The target is the Maintenance of Photosystem II under High light 2 C-terminal domain-containing protein from Lotharella.

Target sequence: MAEHYVVQAVGKLLEISEEMESENLSTATETLFKPGPNGWVTPLVQTLSEMSTTAEQRQSCAALEKSLFQMCNAAESKNIEGMRTAYSSIYSSLYNWAAKTELEGTVHKMLI

Starting minibinder: NFHDPKEARKYIRKRIKDYPSDELYRILFQLLIKYINGELSLEELKKLVDEAIEEYKKKKAAQ

The two are predicted to dock like this:
């Protein structure tokens, strides 16, 4: 269910934003790259991609994947400014993915 | 300058509670993004959120 993965993603993004604001880069990197099968990034992208039925959703999902890749790459490079730049793009891509669909109200409430 | 969205989200959720509207969610989301990107202070965000809600209420009253 897309809702479950979006809720998880928002929770992780809020943790990351606190860590970036306090400039706690190692903690932000841990939240993003936590070891084991409980990573949040891959399941989110895969689920939304599989559920994408419109051109707009496919574009937003592609933008989401690109922005998550940029954040992961910035985290690996210890580039906190790069992580901050990617952050708003990730948030916007999730919002736009749900826009004008039956999920719009549900997902937008989670993001607000 | 990046801003953590937590306090802004709390304010928006409080103010929009009685006005669930997809139109308002779209407007307030754009304000939230500007805040996160450092384009707005928290006080500017709160003011613009209040203004957007009041304009929405006037629009609905005129219908």
């Amino acid at each position: 269910m897309a809702e479950h993965y979006v809720v998880q993603a928002v929770g992780k993004l809020l943790e990351i934003s606190e860590e970036m604001e306090s400039e706690n880069l190692s903690t932000a990197t841990e939240t993003l790259f936590k070891p084991g099968p409980n990573g949040w990034v891959t399941p989110l992208v895969q689920t939304l991609s599989e559920m994408s039925t419109t051109a707009e959703q496919r574009q937003s999902c592609a933008a989401l994947e690109k922005s998550l890749f940029q954040m992961c790459n910035a985290a690996e490079s210890k580039n906190i400014e790069g992580m901050r730049t990617a952050y708003s793009s990730i948030y916007s891509s999730l919002y736009n993915w749900a826009a004008k669909t039956e999920l719009e109200g549900t997902v937008h409430k989670m993001l607000i | 300058n990046f801003h953590d969205p937590k306090e802004a989200r709390k304010y928006i959720r409080k103010r929009i509670k009685d006005y669930p509207s997809d139109e308002l969610y779209r407007i307030l989301f754009q304000l939230l993004i500007k805040y996160i990107n450092g384009e707005l202070s928290l006080e500017e965000l709160k003011k613009l959120v209040d203004e957007a809600i009041e304009e929405y209420k006037k629009k609905k009253a005129a219908q």

All structures here are computed, and each binding outcome is judged from those models rather than measured.

The first candidate makes two substitutions in the binder, F2W in the N-terminal loop and F29A in helix 2. Neither phenylalanine has dependable contacts, since the starting design has no reliable placement on the target. Predicted binding is much stronger. Trp2 lies against the target's Ser17, Met20, Glu21, Arg84 and Tyr87, while Ala29 sits against its Tyr95 and His108. The broad indole may anchor the loop, and the small alanine may let helix 2 approach, though their effects cannot be separated. This becomes the parent, the best design so far and the base for further substitutions.

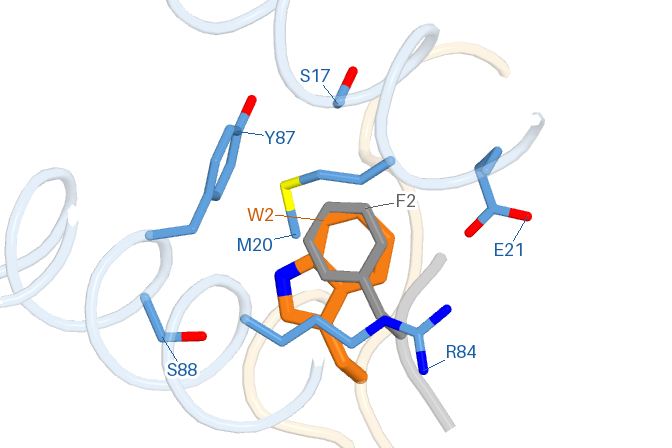
F2W beside target Ser17, Met20, Glu21, Arg84 and Tyr87, with the old side chain gray, the new one orange and target residues blue. Throughout, dashed lines are the polar contacts of just the one model drawn; the text follows the consensus of the predictions, so the two can differ.

Y25H changes a helix 2 tyrosine that rests on the target's His108, Lys109 and Ile112. The candidate comes out far behind in the prediction, and the model can no longer place it reliably. Histidine's smaller, more polar ring probably covers this patch less well.

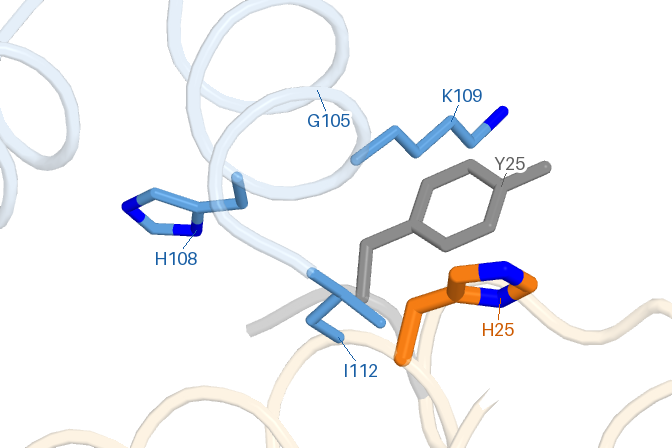
Y25H with target Gly105, His108, Lys109 and Ile112.

In helix 1, I12W replaces an isoleucine that touches the target's Ile112. The modelled interaction gets much weaker. No clear binding position remains, perhaps because the indole is too bulky for this spot.

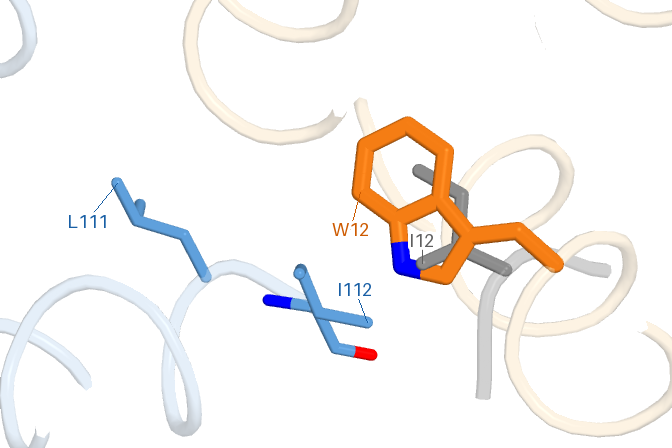
I12W near target Leu111 and Ile112.

The next candidate pairs D4L with R26Y. Loop residue Asp4 hydrogen-bonds to the target's Ser17 and lies against the similarly charged Glu21. Arg26, in helix 2, touches target His108 and makes a backbone hydrogen bond to Tyr95. By the model, this design is far less likely to bind. Its placement is uncertain, leaving no contacts to show which substitution is responsible.

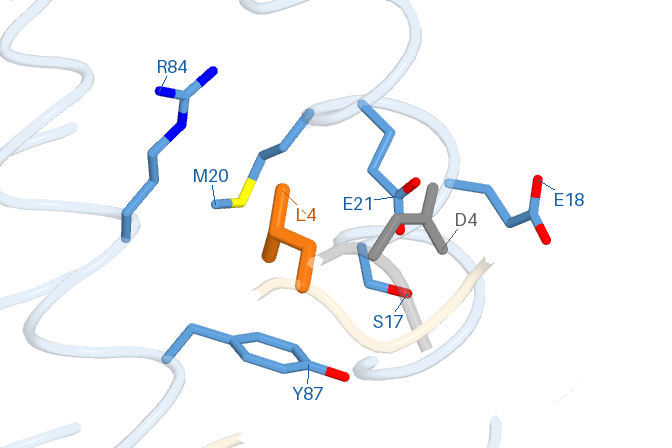
D4L with target Ser17, Glu18, Glu21 and neighbouring residues.

Q30D and I33Y both fall in helix 2, where Gln30 contacts the target's Tyr95 and Ile33 contacts Tyr91 and Tyr95. Predicted binding is about the same, so the parent stays. Asp30 only grazes Tyr95, while Tyr33 lies along Ser88, Tyr91 and Ser92. Binder Leu32 gains contact with Tyr91, but Asp4 loses its hydrogen bond to Ser17. The gains and losses may roughly cancel.

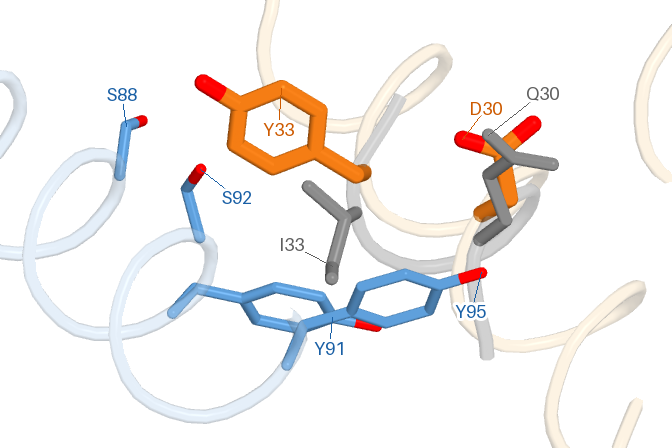
I33Y and Q30D with target Ser88, Tyr91, Ser92 and Tyr95.

W2N replaces the loop tryptophan that spans the target's Ser17, Met20, Glu21, Arg84 and Tyr87. Predicted binding is much weaker, and the binder has no settled position. A small polar amide presumably cannot cover the same surface, which supports an anchoring role for Trp2.

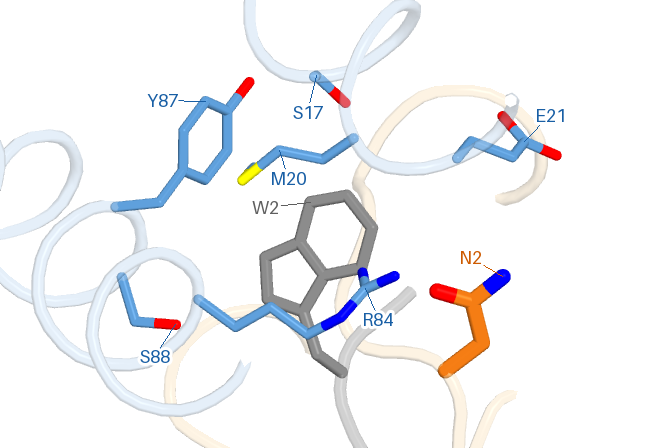
W2N among target Ser17, Met20, Glu21, Arg84 and Tyr87.

D4G and N37G remove two side chains: Asp4, which hydrogen-bonds to the target's Ser17 beside Glu21, and Asn37 in helix 2, which hydrogen-bonds to Ser88. The pair comes out far behind in the prediction. Gly4 hardly reaches Glu21 and Gly37 hardly reaches Ser88, and binder Pro5, Asp22 and Tyr25 also lose contacts. The lost Ser88 bond or glycine's added flexibility could contribute, but neither substitution is tested alone.

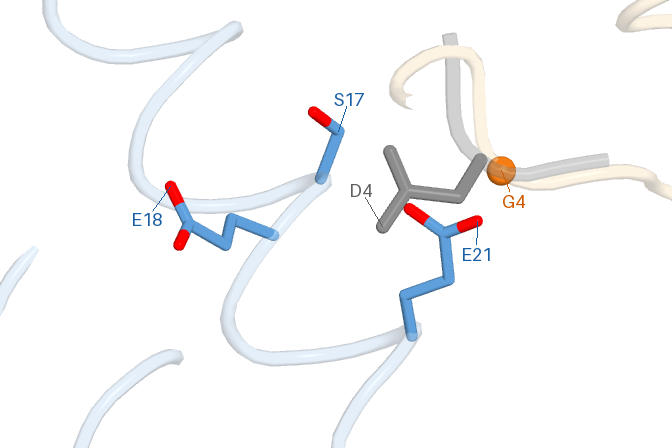
D4G beside target Ser17, Glu18 and Glu21.

In helix 1, K6A and I12A shorten a lysine that forms a salt bridge with the target's Glu18 and an isoleucine that meets its Ile112. The modelled interaction gets far weaker. Ala6 has no consistent partner, and Ala12 only brushes Ile112. Losing the charge pair, the hydrophobic contact or both is the likely cause.

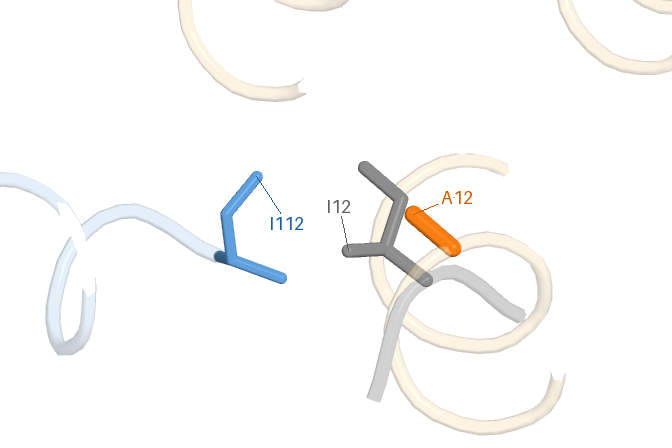
I12A next to target Ile112.

W2Y is combined with L32W. Trp2 covers the target patch around Met20 and Tyr87, and Leu32, in helix 2, touches target Ile112. This candidate is much less likely to bind, by the model, which finds no dependable arrangement for it. Tyrosine may cover too little at position 2, or tryptophan may crowd Ile112.

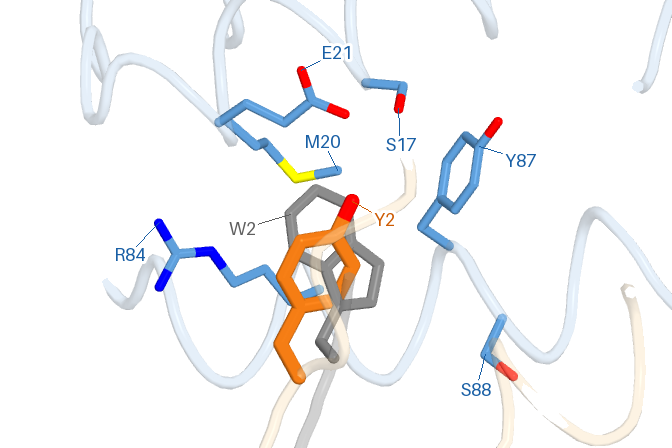
W2Y with target Ser17, Met20, Glu21, Arg84 and Tyr87.

Another candidate joins W2Y to Y25E, changing both the ring beside the target's Met20 and Tyr87 and the ring on its His108, Lys109 and Ile112. Predicted binding is far weaker, with no well-defined docking position. Both sites give up aromatic surface, so this result cannot show whether tyrosine alone would serve at position 2.

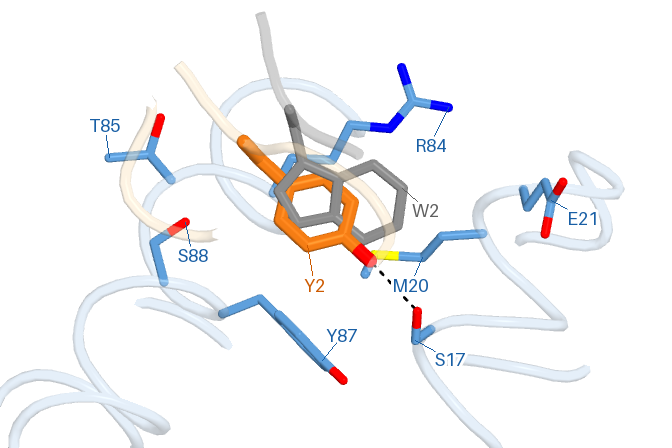
W2Y near target Met20, Glu21, Arg84, Thr85 and Tyr87.

P5L and I33W alter one residue in each helix. Pro5 sits against the target's Ser17 and Tyr87, and Ile33 against Tyr91 and Tyr95. The candidate comes out behind in the prediction. The binder shifts, bringing Leu5 onto Ser88 and Tyr91, and Trp33 onto Tyr95, Ala99 and Lys100 with a hydrogen bond to Asn96. Binder Arg9 loses contact with target Leu14. The larger side chains seem to push the binder into a less favorable position despite the new contacts.

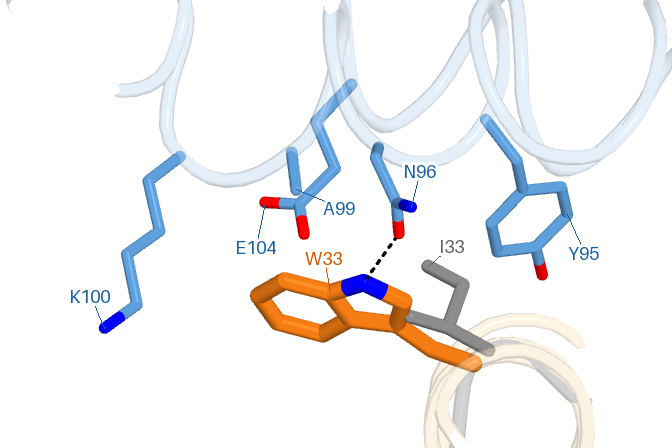
I33W with target Tyr95, Asn96, Ala99 and Lys100, the old binder overlaid on the new pose.

R9F and I12E both lie in helix 1. Arg9 touches the target's Leu14 and Ile112 and hydrogen-bonds to the backbone of Met110, Leu111 and Ile112, while Ile12 also touches Ile112. The modelled interaction gets much weaker, and the placement becomes unreliable. Phenylalanine cannot donate those hydrogen bonds, and glutamate brings charge to a hydrophobic contact, so either could be the cause.

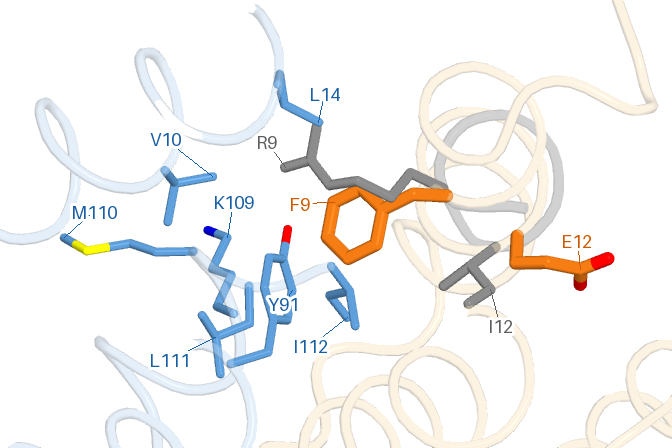
R9F and I12E near target Leu14, Met110, Leu111 and Ile112, the variant overlaid on the earlier design's pose.

In helix 2, L32M and I33S replace the leucine against the target's Ile112 and the isoleucine against its Tyr91 and Tyr95. By the model, binding is far less likely. Met32 meets Tyr91 instead of Ile112, and Ser33 keeps Tyr91 and hydrogen-bonds to Ser92 but leaves Tyr95. Binder Trp2 also loses Ser17, Met20 and Tyr87. The new polar contacts apparently do not make up for the lost hydrophobic ones.

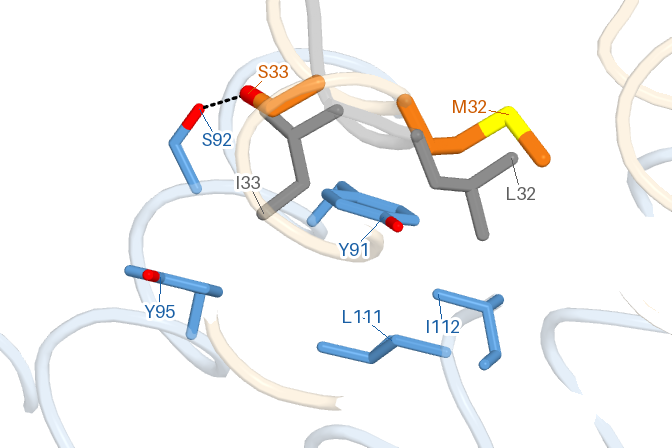
I33S and L32M with target Tyr91, Ser92, Tyr95 and Ile112.

D4P changes only the loop aspartate, with its hydrogen bond to the target's Ser17 and its charge close to Glu21. Predicted binding is stronger. Pro4 rests against Glu21 without the Ser17 bond, and binder Tyr25 loses contact with Ile112. Relief of charge repulsion probably outweighs these losses. Leucine and glycine also removed the charge, but each came with a second substitution that may have masked any benefit. This candidate becomes the parent.

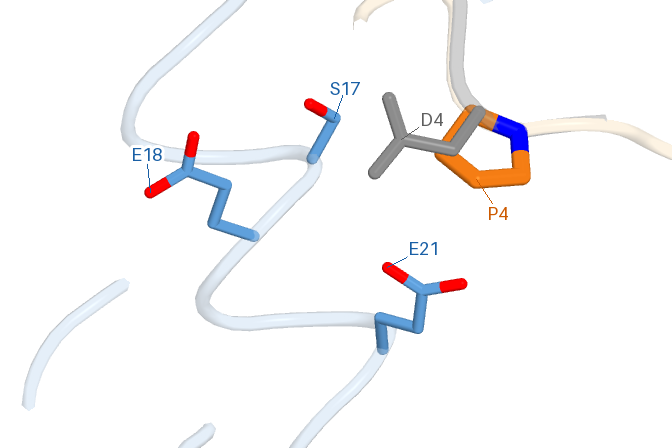
D4P beside target Ser17, Glu18 and Glu21.

D22N swaps an acid for an amide in helix 2, where Asp22 touches the target's Gly105. The candidate comes out about level in the prediction, and the parent is kept. Asn22 makes the same contact, and binder Trp2 adds a hydrogen bond to the backbone of target Arg84. The charge at position 22 seems to matter little.

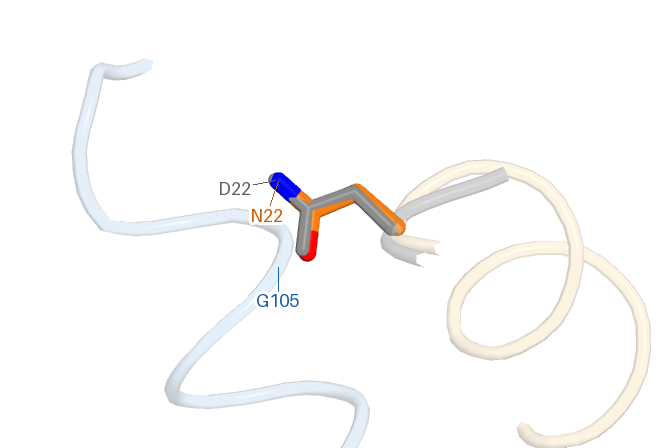
D22N next to target Gly105.

Y25E is tried by itself, on a parent whose Tyr25 lies against the target's His108 and Lys109. The modelled interaction gets far weaker. Glu25 and binder Asp22 both form salt bridges with Lys109, and Arg26 forms one with target Glu104. However, Lys6 loses its bridge to Glu18 and Arg9 its hydrogen bond to Ile112. As with histidine, the result suggests that this site needs tyrosine's broad ring, and that exposed charge pairs are a poor replacement.

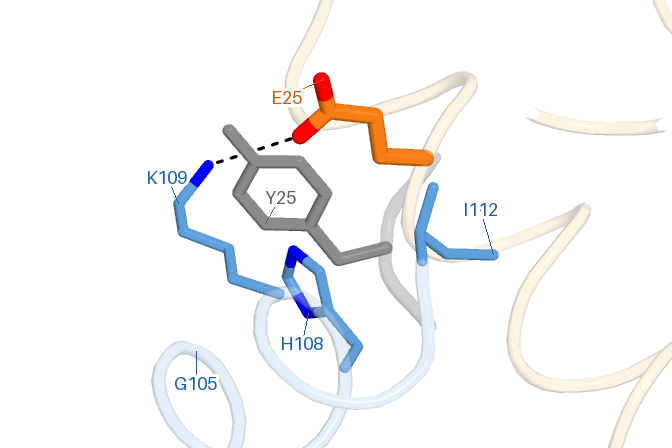
Y25E with target Gly105, His108, Lys109 and Ile112.

P4S replaces the loop proline that touches the target's Glu21. Predicted binding is essentially unchanged, so Pro4 stays. Ser4 keeps the Glu21 contact, though binder Arg9 loses its hydrogen bond to the Leu111 backbone. Since serine does about as well, the earlier gain probably owes more to removing the charge than to proline's rigidity.

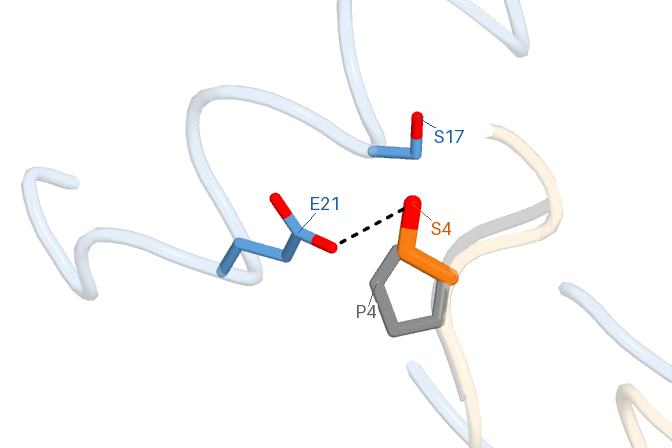
P4S beside target Ser17 and Glu21.

The best design overall carries F2W, D4P and F29A. Its interface is modelled with confidence, and its predicted binding is much stronger than that of the starting design.

Final sequence: NWHPPKEARKYIRKRIKDYPSDELYRILAQLLIKYINGELSLEELKKLVDEAIEEYKKKKAAQ

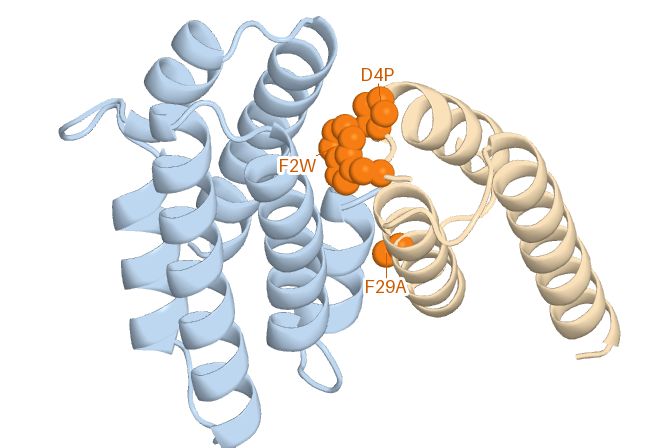
The final complex, with the target pale blue, the binder pale orange and the side chains that differ from the start as orange spheres.

The predictions favor a binder with two large aromatic anchors: Trp2 on the target's Met20, Arg84 and Tyr87, and Tyr25 on its His108 and Lys109. Smaller, more polar replacements fare badly at both. Near target Glu21, position 4 does best with a compact, uncharged residue, either proline or serine. Position 22 accepts aspartate or asparagine.

The best models also keep binder Ile12, Leu28 and Leu32 around target Ile112, and a small Ala29 with hydrophobic Ile33 and Ile36 along the target's Tyr87, Tyr91 and Tyr95. Binder Arg9 and Arg13 hydrogen-bond to the backbone at the end of the target chain, Lys6 pairs with Glu18, and Asn37 bonds to Ser88. These roles are less certain, because most of these residues were changed only in pairs or not at all. The predictions argue against an acid beside Glu21, a tryptophan at position 12, and trading close aromatic or hydrophobic contact for extra salt bridges and hydrogen bonds.